# Interface edits in a nanobody designed against a Brachymonas response regulator

The target is a response regulator transcription factor from Brachymonas.

Target sequence: MPGVLEIIVVEDHRLLRDELVDYLSSPDWHVRGVSSGRELDVAMTETPADVLVLDLNLPQEDGISIARRIRKAFPEIGIVMLTARGDQADRALGYGSGADVYLTKPTHVGELESVLFNLSCRIRPRDDVQLMLSEHLLRLTHADGRSASLTNSEYRVLRLLVGTPGQELGYAPLCELLYPDDDAVSQSRQRLAVLMTRLRQKMQEEMGVEQCVKSVRGQGYRLTVPIRLVP

Starting nanobody, numbered sequentially along the chain: QVQLVESGGGLVQAGGSLRLSCAASGFTESIIQYRWYRQAPGKEREWVAAIKLFLDLTYYADSVKGRFTISRDNAKNTVYLQMNSLKPEDTAVYYCNVFASEFLLTFTRYWGQGTQVTVSA

Folding the sequences together gives this model.
């Protein structure tokens, strides 16, 4: 179906598989569940998936083997691995697995949802919005799948700018909202300048976004790119 | 004790509007999605609308797109269904459904008792 993202969940545990499929399903996401690599191959022949959610620990064929052969056959597919193994297994398996993202169980529902949403934006991009700001995850996500974790202060300053008409705030309002307990205005202004420098650097280094926030000569700061608020 | 209480149902003439509410209380797990379903006499229950709370994404069945709006008030743990331009075929018992979970491995589903909506010609 044009415009609908095709997702296949590969999970041998029936209860988890059925609940994930039901939870994830929407008019925008068509979700199918399979229990094995063999069932996956049949499902891919019928309708190729855009994104695969793959349990690493399957009873007959491990998820890494599945990911490798699927990546070879479908170079553009998004692959998300769910693993019961800790950081050690993820490091050891990082070479040549073919996966785009690894998530360690137990995984928060929001984390999986955010990864899938970001992959969908890369596969089915929207021209009018490139950046999404998450309140609950304290993360900024680009349509190309890159993301950056934000400190509370970094989130707050972006949230204030996004929520203001014209997406511009003066030094005084920013300082009052961010540093209400500071004794001196010059101290608050210095802290704000440091924050903005760090934010710009993080955005460029982790997101590839140049000049996301611009200094307005002698007045304050303005957001220069569109950002959408998401939970 | 988990409770879902729907309200706002009633009798309305075609073309009219109603606003349904579902108040959730007693939850120890995070609510992650609200859904509205409806069931007309002699028919199977059908999905109407959903809101996924983490990304604040809303979805609608084709039969209600443009007429119904789902929304929420997190402070009150309440989801709403604004139903406009009502038709006789919207007559049904409307049910609130909640997904609650901390993690992917365990979803718990909860259902309300339903509220009757009757749309007269």
């Amino acid at each position: 179906m044009p415009g609908v993202l095709e997702i296949i969940v590969v999970e041998d545990h029936r209860l988890l598989r059925d609940e994930l499929v039901d939870y994830l399903s929407s008019p925008d996401w068509h979700v199918r569940g399979v229990s094995s690599g063999r069932e996956l191959d049949v499902a891919m022949t019928e309708t190729p998936a855009d994104v695969l959610v793959l349990d690493l620990n399957l009873p007959q064929e491990d998820g890494i083997s599945i990911a490798r052969r699927i990546r070879k056959a479908f170079p553009e597919i998004g692959i998300v691995m769910l693993t019961a193994r800790g950081d050690q297994a993820d490091r050891a398996l990082g070479y040549g697995s073919g996966a785009d993202v690894y998530l360690t169980k137990p995984t928060h529902v929001g984390e999986l949802e955010s990864v899938l949403f970001n992959l969908s934006c890369r596969i089915r991009p929207r021209d009018d919005v490139q950046l999404m700001l998450s309140e609950h995850l304290l993360r900024l996500t680009h349509a190309d799948g890159r993301s950056a974790s934000l400190t509370n202060s970094e989130y707050r300053v972006l949230r204030l700018l996004v929520g203001t008409p014209g997406q511009e705030l003066g030094y005084a309002p920013l300082c009052e909202l961010l540093y209400p307990d500071d004794d001196a205005v010059s101290q608050s202004r210095q802290r704000l300048a440091v924050l903005m420098t760090r934010l710009r650097q993080k955005m460029q280094e982790e997101m590839g976004v140049e000049q996301c926030v611009k200094s307005v000569r002698g007045q304050g700061y303005r957001l220069t790119v569109p950002i959408r608020l998401v939970p | 004790q988990v409770q879902l209480v729907e309200s706002g149902g009633g009798l309305v003439q075609a073309g009219g509007s109603l606003r349904l509410s579902c108040a959730a209380s007693g939850f120890t797990e995070s609510i992650i999605q609200y859904r509205w379903y409806r069931q007309a006499p002699g028919k199977e229950r059908e999905w109407v609308a959903a809101i996924k709370l983490f990304l604040d994404l809303t979805y609608y069945a084709d039969s209600v797109k443009g007429r119904f709006t789902i929304s929420r008030d997190n402070a009150k743990n309440t989801v709403y269904l604004q139903m406009n331009s009502l038709k006789p075929e919207d007559t049904a018992v409307y049910y609130c459904n909640v997904f609650a979970s901390e993690f992917l491995l365990t979803f718990t589903r909860y259902w309300g008792q339903g509220t009757q909506v009757t749309v007269s010609a």

All structures and changes in binding described here are computed predictions, not measurements.

## Round 1

The variant with asparagine in place of Lys52 and leucine in place of Phe107 shows a predicted loss in affinity relative to its parent, the starting design. In CDR2, Lys52 forms a salt bridge with target Glu113 and a hydrogen bond to the backbone of target Leu24; asparagine manages only a hydrogen bond to Glu113. In CDR3, Leu107 retains the packing on target Glu19, Leu20, Tyr23 and Val109. The pose shifts, and binder Gln33 and Phe103 lose contacts while others form along CDR3. The missing salt bridge may contribute, but neither edit is isolated.

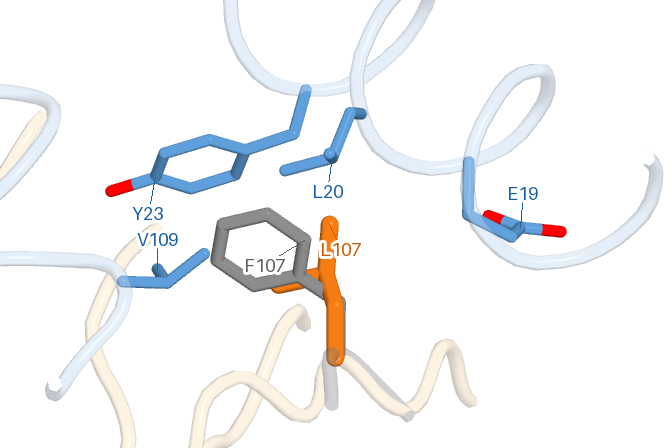
Leucine in place of Phe107 near target Glu19, Leu20, Tyr23 and Val109, with the parent overlaid on the new pose, the old side chain gray, the new orange and target residues blue. Dashes in these pictures mark polar contacts in a single prediction; the text follows the consensus of the predictions, so the two can differ.

## Round 2

The variant with valine in place of Leu55 is predicted to bind less strongly than the parent. Leu55, in CDR2, rests against Phe117 on a target helix, whereas the variant cannot be placed reliably. The shorter, β-branched valine may fail to reach that ring.

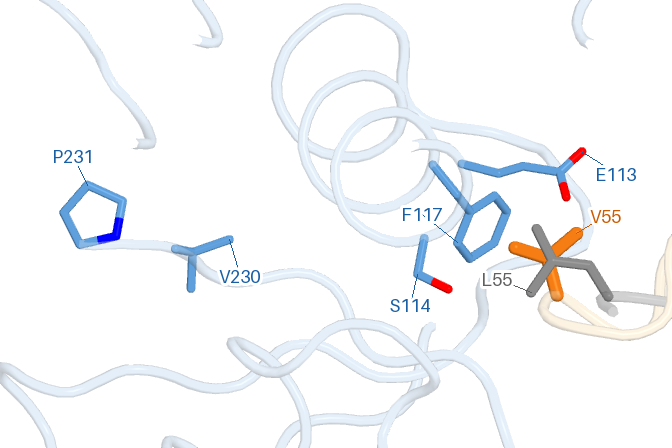
Valine in place of Leu55, near target Glu113, Ser114 and Phe117.

## Round 3

With tyrosine in place of both Asp56 and Phe103, the binder is expected to track the parent closely. Position 56 in CDR2 makes no lasting target contact with either residue. In CDR3, Phe103 lies against target Pro106 and His108, while tyrosine only grazes Pro106 and Thr107, suggesting some latitude in how a ring meets this loop. Neither edit is kept.

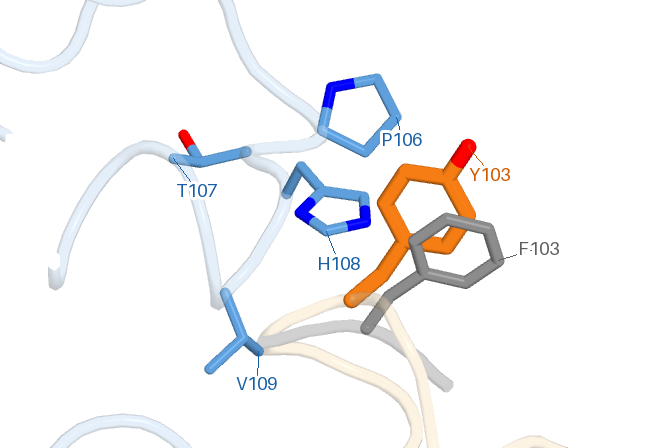
Tyrosine in place of Phe103, near target Pro106, Thr107 and His108.

## Round 4

Isoleucine in place of Leu53, with tryptophan in place of Phe54, gives essentially no change in computed affinity. Neither residue at CDR2 position 53 engages the target steadily. Trp54 preserves the packing on target Gly110 and adds hydrogen bonds to its backbone and to target Ser114, while binder Leu104 and Leu105 gain packing. These extra contacts do not explain the flat result, and the parent stands.

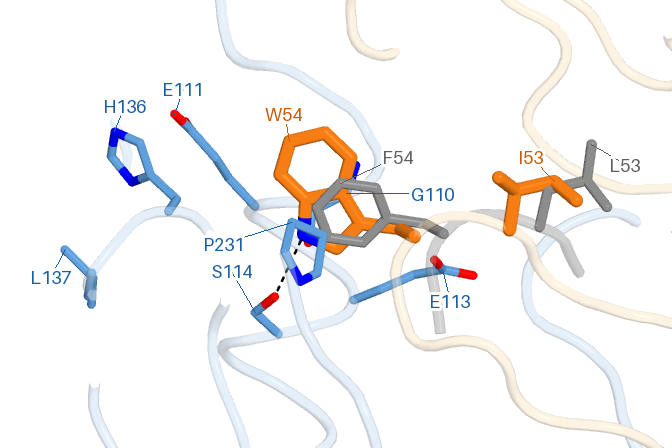
Tryptophan in place of Phe54 and isoleucine in place of Leu53, with target Gly110, Glu113 and Ser114.

## Round 5

The variant with methionine in place of Leu55 and leucine in place of Tyr59 is modelled as binding less strongly. In the parent's CDR2, Leu55 meets target Phe117 and Tyr59 covers the target loop from Ser26 to Asp28. No dependable pose emerges for the variant. A more flexible chain at 55 or the loss of a broad ring at 59 could be responsible.

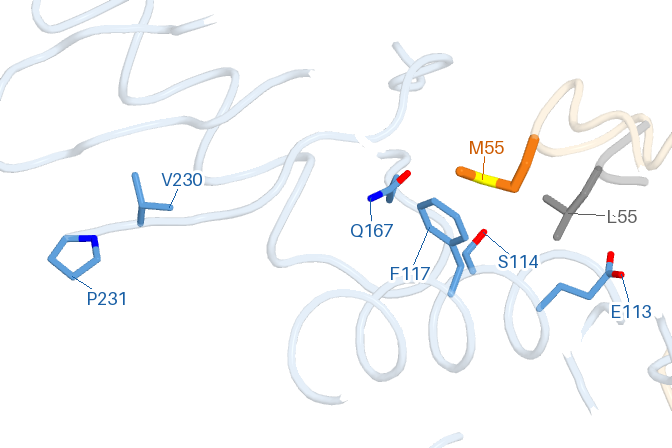
Methionine in place of Leu55, near target Glu113, Ser114 and Phe117.

## Round 6

With serine in place of Asp56 and phenylalanine in place of Leu104, the binder is expected to underperform the parent. Asp56 has no stable target partner, but Leu104 in CDR3 shares a backbone hydrogen bond with target Thr107 and nestles against Thr107, Val109 and Leu112. The variant's placement is uncertain. Phenylalanine may be too bulky here, although an effect of serine cannot be excluded.

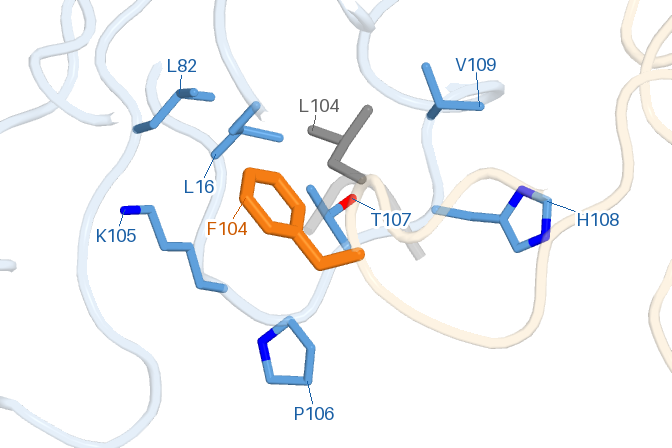
Phenylalanine in place of Leu104, near target Leu82, Thr107 and Val109.

## Round 7

Lysine in place of Arg109 leaves predicted affinity about the same. Both residues form salt bridges from CDR3 to Glu19 and Asp22 on a target helix, and lysine also leans against Glu19. Positive charge appears to matter more than the group carrying it. The parent retains arginine.

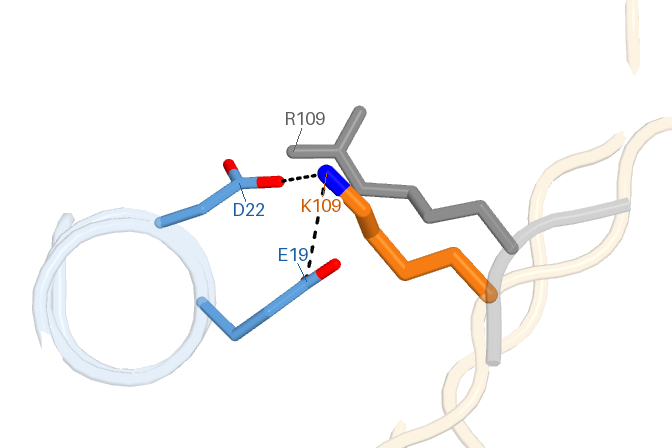
Lysine in place of Arg109, near target Glu19 and Asp22.

## Round 8

The variant with asparagine in place of Arg35 and threonine in place of Leu55 is predicted to bind far less strongly. Arg35, in CDR1, holds target Asp22 through a salt bridge and a hydrogen bond to its backbone, and Leu55 contacts target Phe117. The variant yields no trustworthy pose. Removing the charge at 35 and making 55 smaller and more polar could both be costly.

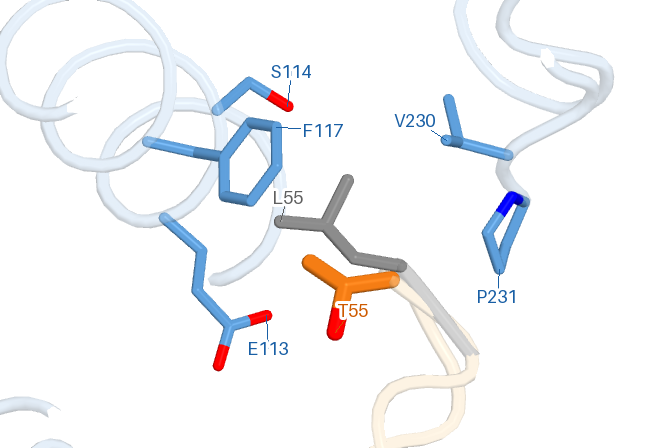
Threonine in place of Leu55, overlaid on the parent's pose near target Glu113, Ser114 and Phe117.

## Round 9

With arginine in place of Lys52, the binder is expected to outbind the parent. Arginine keeps the salt bridge to target Glu113 and the hydrogen bond to the target's Leu24 backbone. It adds a bond to the backbone of target Tyr23 and packing against target Leu24 and Trp29. Its flat guanidinium group, with several hydrogen-bond donors, plausibly serves more partners than lysine's amine can. This variant becomes the parent.

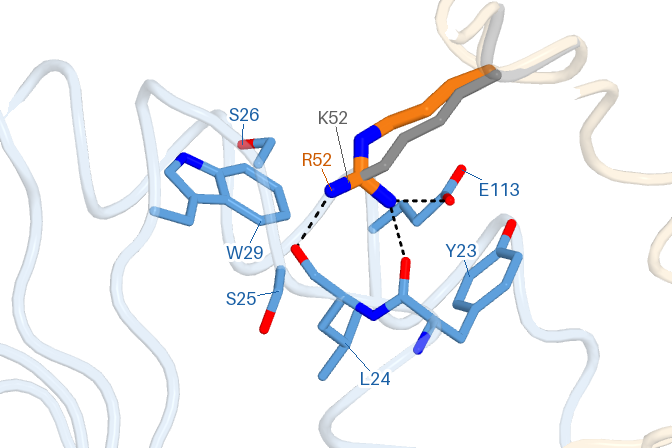
Arginine in place of Lys52 near target Tyr23, Leu24, Trp29 and Glu113, with the previous binder overlaid on the new pose.

## Round 10

Lysine in place of Arg35, with phenylalanine in place of Leu53, brings a large loss in computed affinity. In the new parent, Arg35 pairs with target Asp22 and bonds to the target backbone at Asp22 and Tyr23; Leu53 has no persistent contact. The variant cannot be positioned with confidence. Lysine may be unable to reproduce this network despite its charge, though Phe53 could also disturb CDR2.

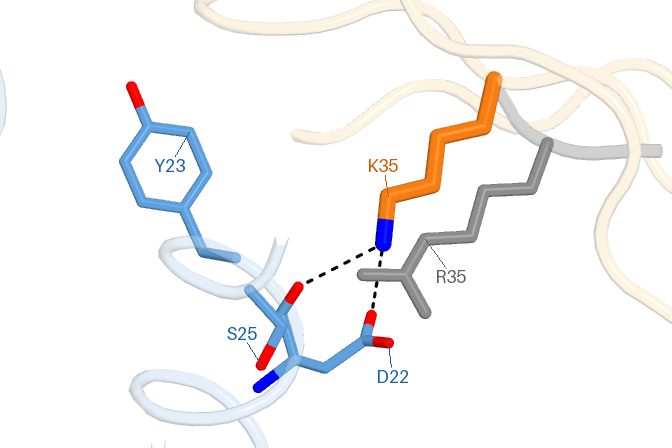
Lysine in place of Arg35, near target Asp22, Tyr23 and Ser25.

## Round 11

The variant with lysine in place of Arg35 and glutamine in place of Leu104 is predicted to bind much less strongly. Its pose is unresolved. Besides altering the partner of target Asp22, it puts a polar amide where leucine meets the hydrophobic target residues Val109 and Leu112. The large losses so far all involve replacing Arg35, which implicates that residue without isolating it.

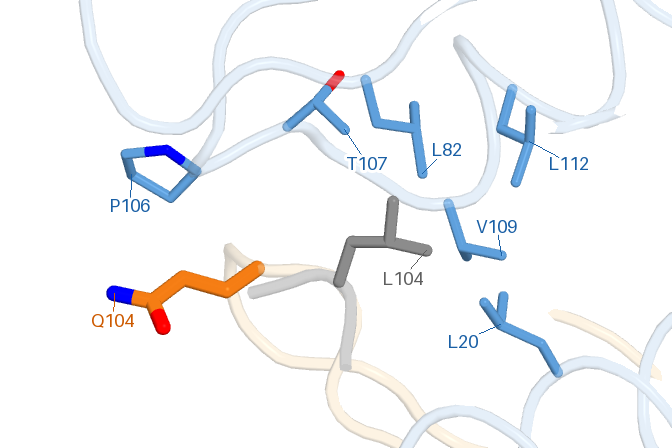
Glutamine in place of Leu104, near target Thr107, Val109 and Leu112.

## Round 12

With valine in place of Phe99, the binder is expected to fall short of the parent. The CDR3 phenylalanine sits against target Tyr23, whereas valine finds no steady partner. The pose moves, and binder Gln33 and Arg35 lose their hydrogen bonds to the target backbone. New links from binder Glu102 to target Val109 and from binder Arg109 to target Glu19 apparently do not compensate. The ring may help seat the binder over Tyr23.

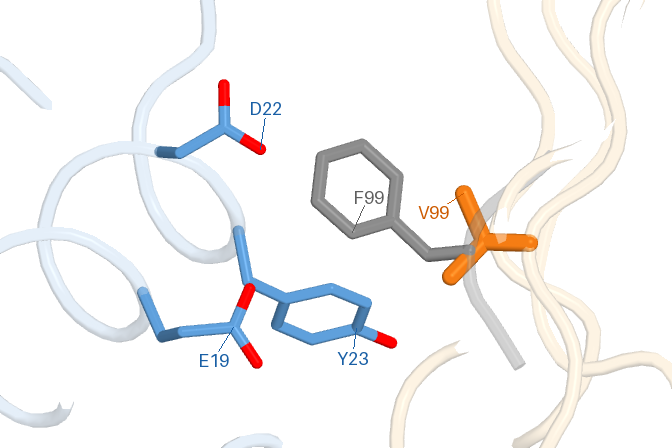
Valine in place of Phe99, near target Glu19, Asp22 and Tyr23.

## Round 13

Lysine in place of Arg109, now alongside Arg52, produces no appreciable change in predicted affinity. In this background, either residue forms a salt bridge with target Asp22 alone, again suggesting that either cation serves. The edit is not carried forward.

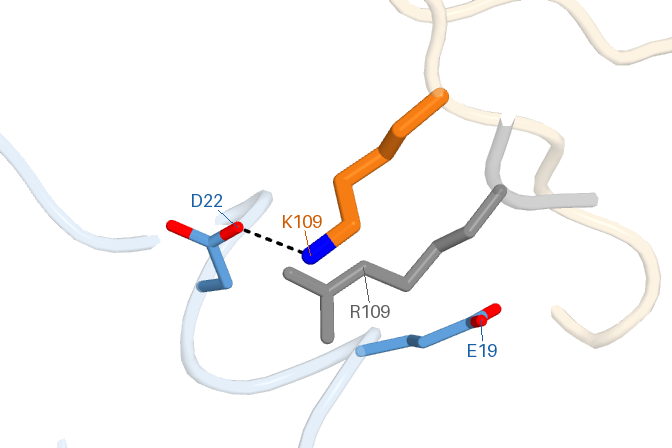
Lysine in place of Arg109, beside target Glu19 and Asp22.

## Round 14

The variant with phenylalanine in place of Gln33 is computed to bind less strongly. Gln33, in CDR1, both lies against target Tyr23 and hydrogen-bonds to its backbone. Phenylalanine cannot make that bond and merely brushes target Tyr23 and Ser25. The pose shifts, gaining the same links as in round 12 while binder Arg35 loses its bonds to the target backbone. The glutamine amide probably helps align CDR1.

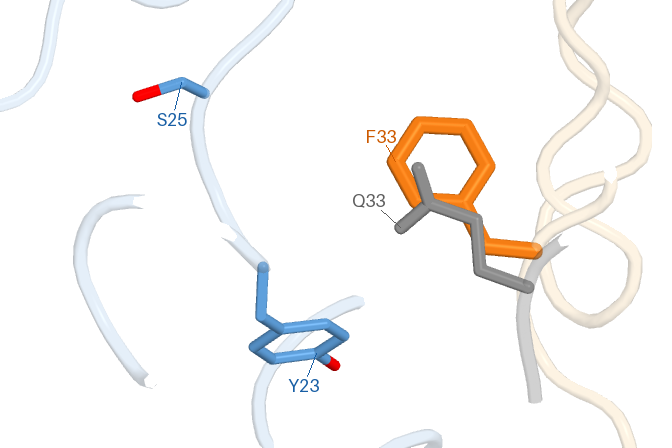
Phenylalanine in place of Gln33, near target Tyr23 and Ser25.

## Round 15

With isoleucine in place of Phe54 and tyrosine in place of Leu105, the binder is expected to outbind the parent. In CDR2, Phe54 touches target His108, Gly110 and Arg222, while isoleucine settles on Val109 and Gly110. In CDR3, Tyr105 preserves leucine's packing on target Leu16 and Leu20 and adds packing and a hydrogen bond with target Glu11. Binder Glu102 also gains a backbone hydrogen bond with target Val109. A hydroxyl-bearing ring plausibly suits a hydrophobic patch with an acidic edge, but neither edit can be credited alone. Both are kept.

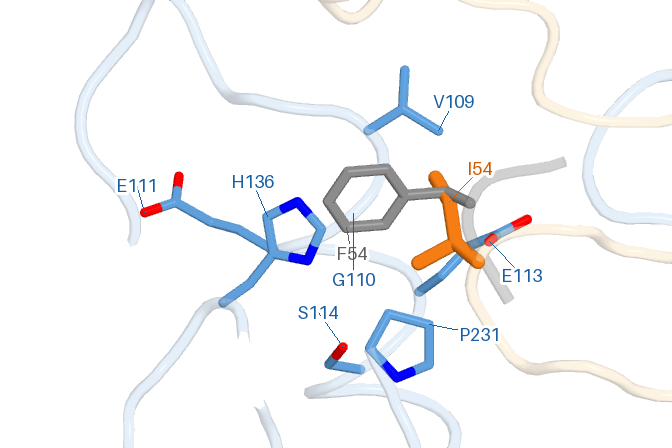
Isoleucine in place of Phe54, near target Val109, Gly110 and Glu113.

## Final design and target preferences

The best design carries arginine in place of Lys52, isoleucine in place of Phe54 and tyrosine in place of Leu105. It is predicted to bind far better than the starting nanobody, with a confidently modelled interface.

Final sequence: QVQLVESGGGLVQAGGSLRLSCAASGFTESIIQYRWYRQAPGKEREWVAAIRLILDLTYYADSVKGRFTISRDNAKNTVYLQMNSLKPEDTAVYYCNVFASEFLYTFTRYWGQGTQVTVSA

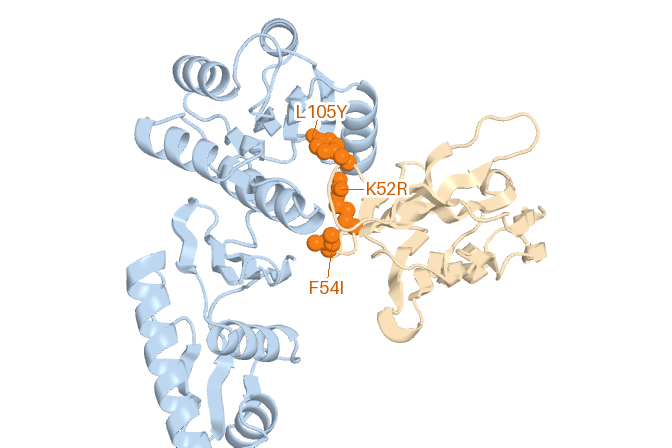
The final complex, with the target pale blue, the binder pale orange and side chains that differ from the start as orange spheres.

The predictions favor a binder that grips the target backbone from Asp22 to Leu24 with long hydrogen-bond donors: glutamine at 33 and arginine at 35 and 52. The arginines also pair with target Asp22 and Glu113, respectively, while either arginine or lysine serves at binder position 109. Around target Tyr23, they favor an aromatic ring at binder position 99, accompanied by binder Ile32 and Phe107.

Elsewhere, the favored contacts are mostly hydrophobic: binder Leu55 against target Phe117, binder Leu104 against target Val109 and Leu112, and binder Tyr59 across the target loop around Pro27. Isoleucine at 54 and tyrosine at 105 are favored as a pair.

The predictions argue against shortening binder Leu55 or Phe99 to valine, or trading the Gln33 amide for a phenyl ring. Less directly, since the evidence comes from paired edits, they disfavor replacing Arg35, placing a short neutral residue at 52, or making position 104 bulkier or polar. Additional contacts alone, as with tryptophan at 54, do not ensure higher predicted affinity.